The binder covers a patch of an antirestriction protein from Burkholderiaceae where helices present hydrophobic and charged side chains, bordered by loops and a bit of strand. It is a nanobody, and reaches this surface with its CDR1 and CDR3 loops. Structures and binding outcomes here all come from computation, and none is measured.

Target: MQGESFLYDWASRLSPEYTRGYWHFFNLSNGGFYAAPEMKGPVEVVYPLNYYDGKMGVEAFGIVVTLYALCHMAEIYGDDRYIARYHALRAFALQHPEQAEIFRAID

Starting binder: QVQLVESGGGLVQAGGSLRLSCAVSGRTSIIKNVGWFRQAPGKEREFVATIDWSEGSTLYADSVKGRFTISRDTAKNMVFLQMNSLKIEDTALYYCAVKLLLFGRLIYRPEVYRYWGQGTQVTVSS

Predicted starting complex, target first:
Amino acid sequence: MQGESFLYDWASRLSPEYTRGYWHFFNLSNGGFYAAPEMKGPVEVVYPLNYYDGKMGVEAFGIVVTLYALCHMAEIYGDDRYIARYHALRAFALQHPEQAEIFRAID
Amino acid sequence: QVQLVESGGGLVQAGGSLRLSCAVSGRTSIIKNVGWFRQAPGKEREFVATIDWSEGSTLYADSVKGRFTISRDTAKNMVFLQMNSLKIEDTALYYCAVKLLLFGRLIYRPEVYRYWGQGTQVTVSS
């Protein structure tokens, strides 16, 4: 599935520790969702365009990957439903215990 | 996909004014910032100004603060650069560029801009 491949590709881009495996999907009450890989945390995450090099829990990593994947899919497929889900997930992330690391990685 | 077309460049005397326009088409829902960059011969592309597409906040290079104003009209999908008190040093090819919602937060860096126009020449004479 092209949607799932975006998750796997972004996970690989953002973390040298990521290897292929199972992903869990979580629906949010505000209409958003995120996916998270089954792996041990903390996860090393690197994104030079944000000058980010840090560690976060697996759930936070999944949120970051999903945000990047949603934005990339919105660009490629031109479907505004991906942007709607991006905004919903971003709103959820503002209340996450690791929001500081999440937002350092995406903003 | 986002497409950008600049216009409004030309020849102007030092101290004069010029207004650049950037027509933005395609998927504007994915746009975070629209910015202006410039490149003089033999130099690297230089940040000029950027505007947040949805919220309207702006950032300017120090060399143009107080002289240049960036603005946008989201209903018409246009971004403008009003250039006043032009100097010979402002001579360059001016590009507009789009930064998407993510993919880098340093909005003054050309590397975080995904889509670029072809540029419009501004020449300031003495």

Numbering runs sequentially along each chain, with no antibody scheme. Edited residues are the binder's, and the residues they touch are the target's.

G104, in CDR3, only grazes the target's Y47, L49 and N50. Does G104R raise, lower or preserve predicted binding? It raises it greatly, and becomes the best design so far. R104 lies against D107 and R90, despite sharing R90's charge, while the binder's F103 gains Y47, L49 and N50 and its L102 gives up some contacts. The long side chain probably helps reseat the loop.

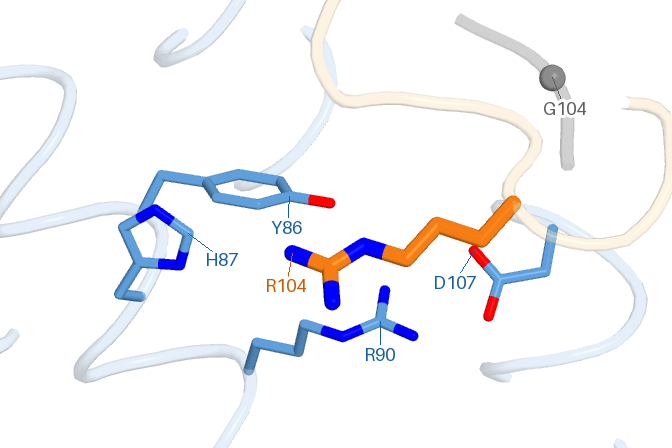
G104R near the target's R90 and D107, with the old side chain gray, the new one orange and target residues blue. Here and below, any dashes link polar atoms that lie close in one sampled model; the text follows the consensus of the predictions, so the two can differ.

I30, in CDR1, rests against A74 and E75, and R104 against R90 and D107. How does predicted binding shift, if at all, with I30L+R104G? It shifts sharply downward, and the binder cannot be placed reliably. Undoing the arginine probably costs much, though the leucine's share is unknown.

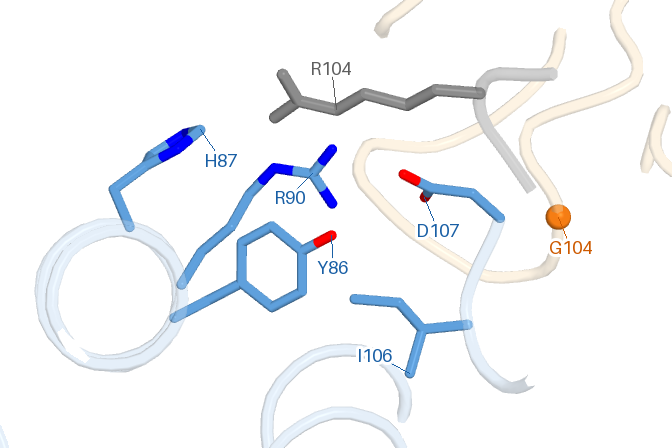
R104G beside the target's R90 and D107.

S29, in CDR1, hydrogen-bonds to D80. Is predicted binding diminished in the S29E variant? Yes, severely, with no dependable model of the complex. Glutamate may be too long for this spot, and would bring negative charge up to the target's aspartate.

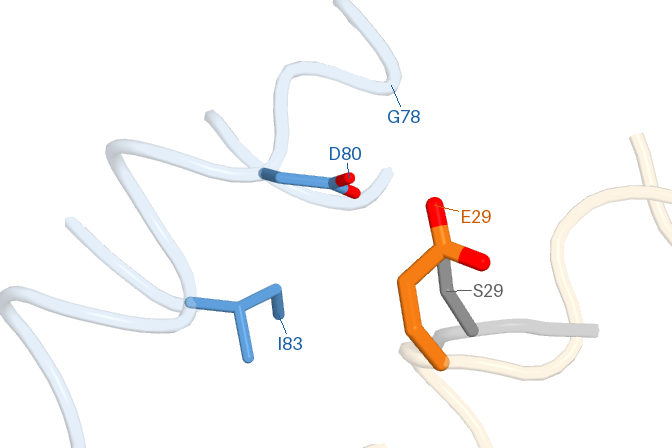
S29E with the target's G78, D80 and I83.

S29 has its bond to D80, while L101, in CDR3, nestles against C71, I83 and Y86. Is S29H+L101A a predicted upgrade or downgrade? A steep downgrade, with the binder's position left uncertain. Histidine could crowd D80 and alanine could leave a hydrophobic gap; either might be responsible.

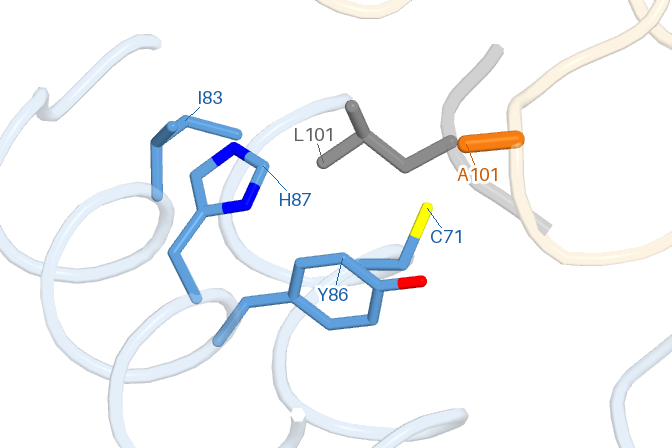
L101A among the target's C71, I83 and Y86.

I30 touches A74 and E75. What consequence does I30V have for predicted binding? Essentially none, and the edit is not kept. Valine holds on to A74 and loses E75, which suggests that the second contact matters little.

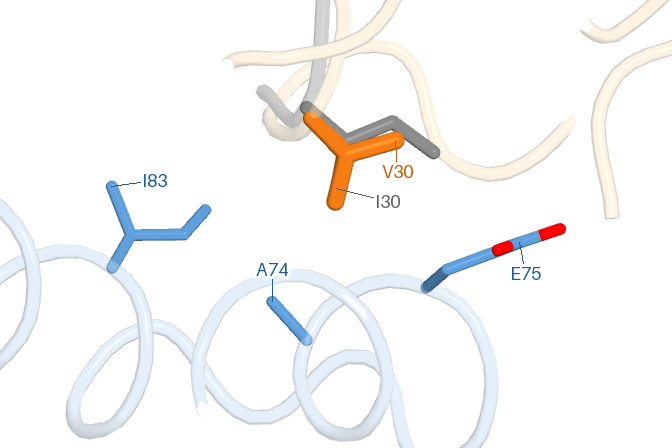
I30V beside the target's A74, E75 and I83.

S29 bonds to D80, and L106, in CDR3, leans on N50. Does S29V+L106Q raise, lower or preserve predicted binding? It raises it, and both edits are carried forward. V29 trades the hydrogen bond for contact with I83, Q106 only brushes N50, Y51 and D107, and the binder's R27 gains a salt bridge to D80. Glutamine may suit this polar edge, but neither edit can be credited alone.

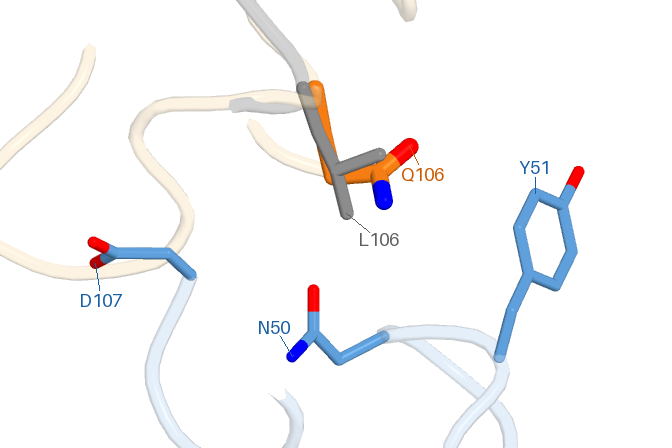
L106Q near the target's N50, Y51 and D107.

In CDR3, L102 sits against Y68, C71 and Y86, and Y115 touches and hydrogen-bonds to E75. How does predicted binding shift with L102F+Y115F? Far downward, and no convincing complex emerges. A ring may overfill the leucine's space, and removing the tyrosine hydroxyl forfeits its bond to E75; the two effects are not separated.

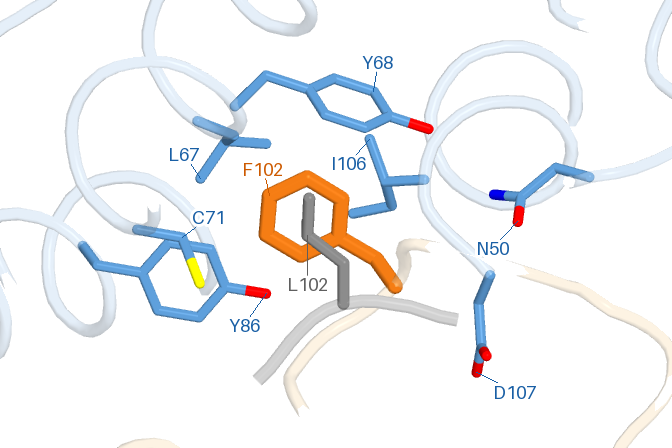
L102F among the target's Y68, C71 and Y86.

L102 occupies the hydrophobic spot formed by Y68, C71 and Y86. Is predicted binding diminished by L102W alone? Yes, heavily, and the binder finds no reliable seat. Tryptophan is hydrophobic too, so size or shape is the likely problem, which would also fit the phenylalanine variant.

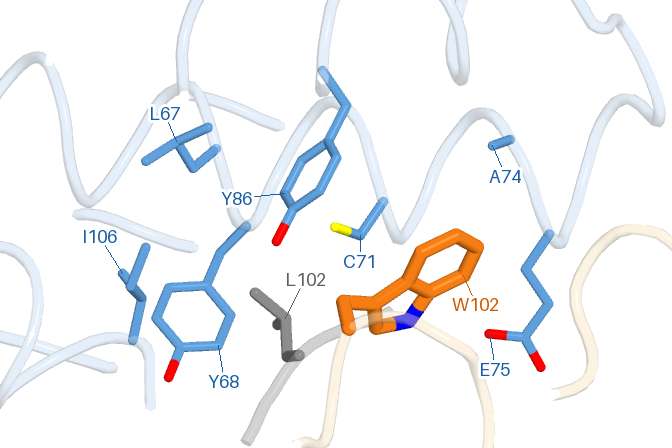
L102W with the target's Y68, C71 and Y86.

R105, in CDR3, lies along D107, and their backbones share a hydrogen bond. Is R105E a predicted upgrade or downgrade? A major downgrade, with no trustworthy structure. Glutamate could in principle make the same backbone bond, so the likelier cause is replacing a positive charge with a negative one beside the acidic D107.

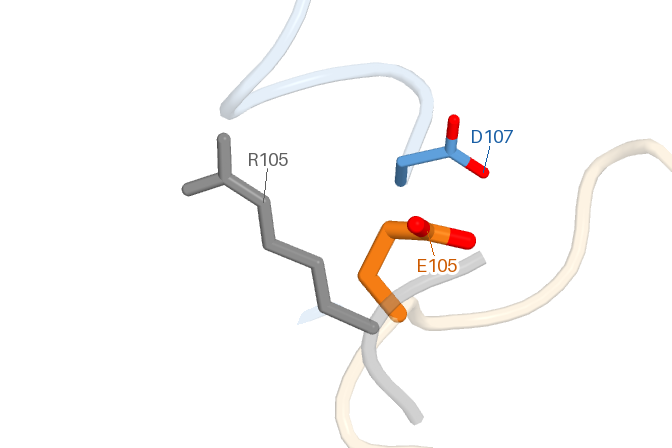
R105E next to the target's D107.

L102 contacts Y68, C71 and Y86, and R105 pairs with D107. What consequence does L102F+R105Y have for predicted binding? It becomes much weaker, and the placement is again uncertain. Crowding at binder position 102 and lost charge at 105 would each echo earlier variants, so neither can be singled out.

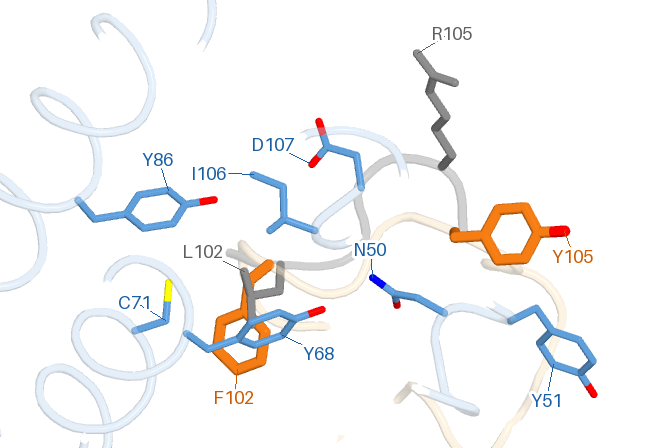
L102F+R105Y with the target's Y68, C71, Y86 and D107.

R104 touches R90 and D107 and now shares a backbone hydrogen bond with D107, while Q106 skims N50, Y51 and D107. Does R104G+Q106P raise, lower or preserve predicted binding? It lowers it greatly. P106 meets L49 and Y51, but G104 leaves R90 and D107, and the binder's F103 loses Y47 and N50. The loop seems to slip back toward its starting arrangement, though proline's part is unclear.

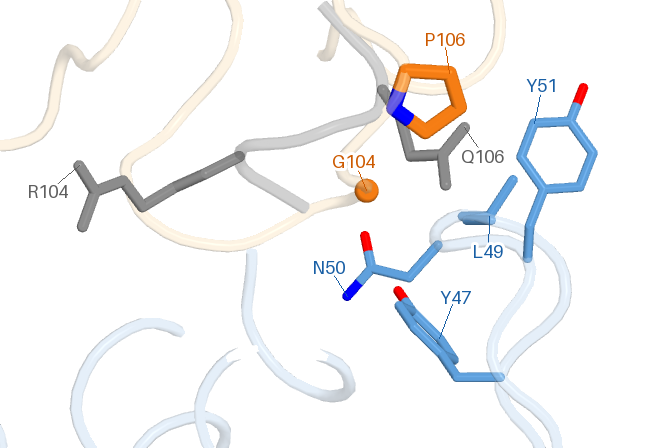
R104G+Q106P near the target's Y47, L49, N50 and Y51.

R104 spans R90 and D107. How does predicted binding shift with R104L? Steeply downward. Leucine still touches D107 but loses both R90 and the backbone bond. A shorter, purely hydrophobic side chain seems a poor match for these two charged residues.

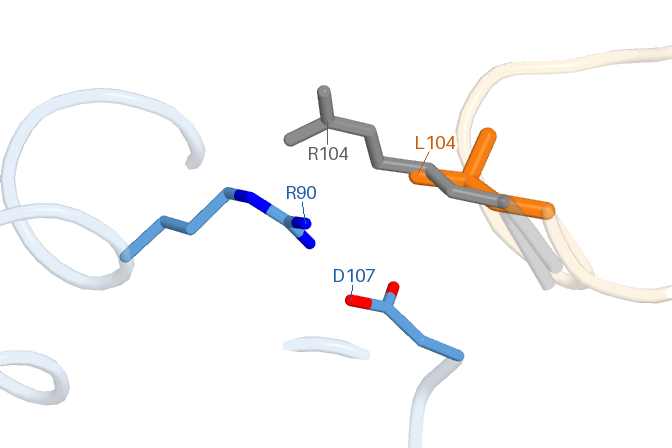
R104L with the target's R90 and D107.

Again the position is R104, beside R90 and D107. Is predicted binding diminished in the R104Y variant? Yes, though less than with leucine. Tyrosine reaches both residues and its backbone bonds to D107, while the binder's L101 loses C71. The rigid ring may provide reach but fit less comfortably than a flexible, charged chain.

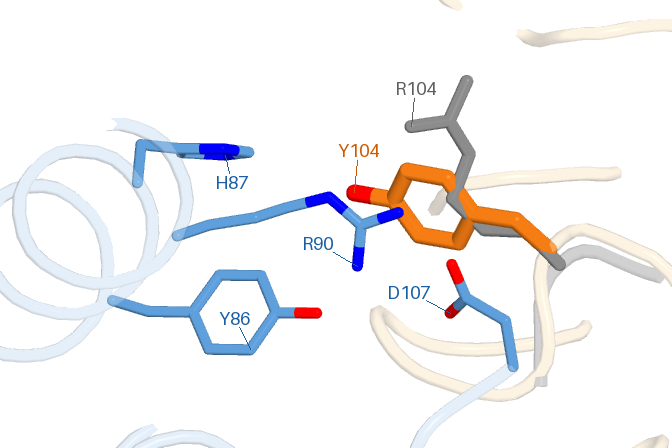
R104Y near the target's Y86, R90 and D107.

I30 touches A74, E75 and I83, while F103, in CDR3, lies among Y47, L49, N50 and Y68 and makes a backbone bond with I106. Is I30G+F103Y a predicted upgrade or downgrade? A large downgrade, with no credible arrangement of the two chains. Glycine removes a hydrophobic contact, and tyrosine adds a hydroxyl that may lack room; either could explain it.

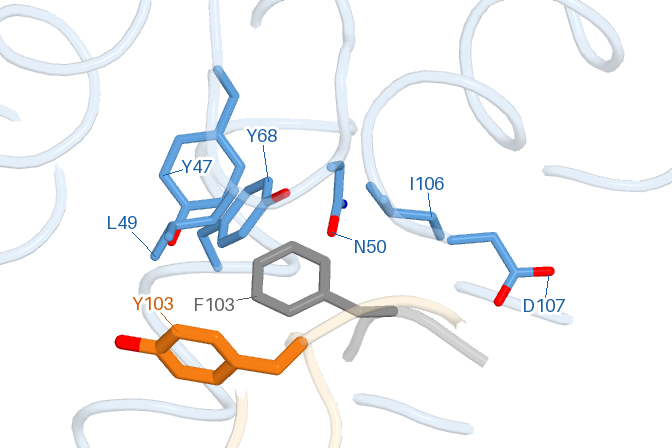
F103Y among the target's Y47, L49, N50 and Y68.

R27, in CDR1, touches G78, bonds to the backbone of A74 and forms a salt bridge with D80, and V29 touches I83. What consequence does R27Y+V29S have for predicted binding? It becomes stronger, making this the best design so far. Y27 lies across G78, D79 and I83, and hydrogen-bonds to the backbones of D79 and D80 and to the D80 side chain. S29 regains its bond to D80, and the binder's L101 picks up I83. Together, these contacts appear to outweigh the lost salt bridge.

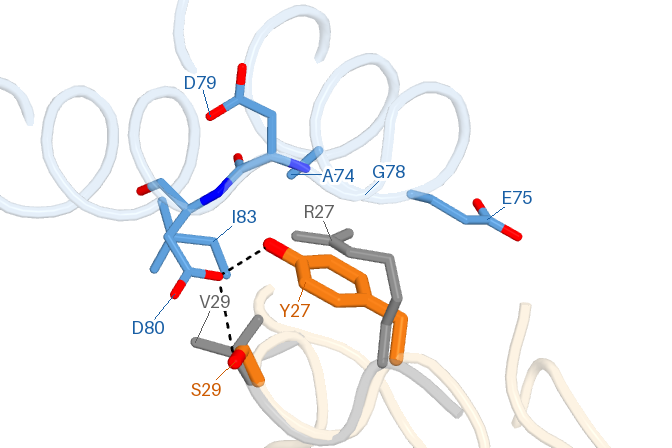
R27Y+V29S with the target's G78, D79, D80 and I83.

R104 still lies against D107 and close to the like-charged R90. Does R104E raise, lower or preserve predicted binding? It roughly preserves it, and arginine stays. E104 forms a salt bridge with R90 and its backbone bonds to D107, whose charge it now shares. With oppositely charged neighbours, either sign probably meets one attraction and one repulsion.

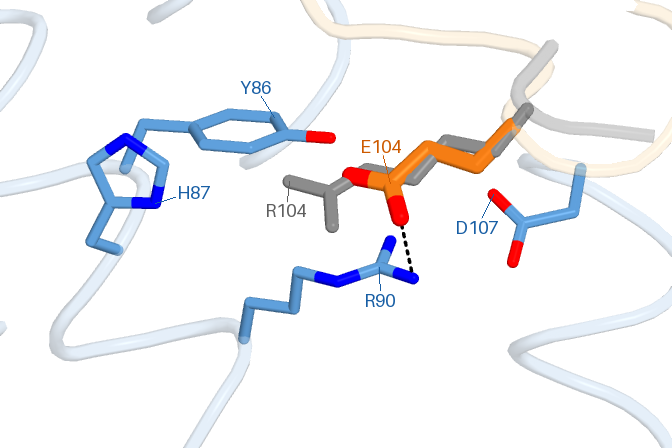
R104E near the target's R90 and D107.

The best design overall carries R27Y+G104R+L106Q, with serine restored at position 29. It is predicted to bind far better than the start, with a confidently modelled interface.

Final binder: QVQLVESGGGLVQAGGSLRLSCAVSGYTSIIKNVGWFRQAPGKEREFVATIDWSEGSTLYADSVKGRFTISRDTAKNMVFLQMNSLKIEDTALYYCAVKLLLFRRQIYRPEVYRYWGQGTQVTVSS

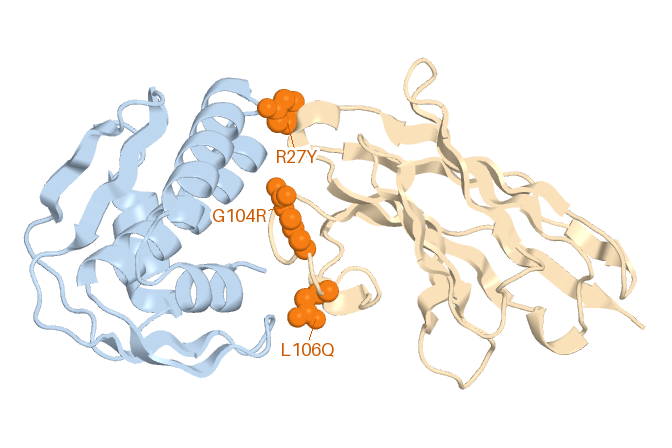
The final complex, with the target pale blue, the binder pale orange and side chains that differ from the start as orange spheres.

What does this target want from a binder? The predictions favor a hydrophobic CDR3 core: L101 and L102 against the target's helical Y68, C71, I83 and Y86, and F103 reaching its Y47, L49 and N50. Beside that core, they favor a flexible, charged residue of either sign at binder position 104, facing the target's R90 and D107, followed by R105. The binder's R114 and Y115 hold the target's E75 with a salt bridge and a hydrogen bond, though neither is tested alone.

In CDR1, the predictions favor Y27 paired with a small S29 at the target's D80, and isoleucine or valine at 30. They disfavor aromatic bulk at binder position 102, glutamate at 29 or 105, and glycine, leucine or, less strongly, tyrosine at 104.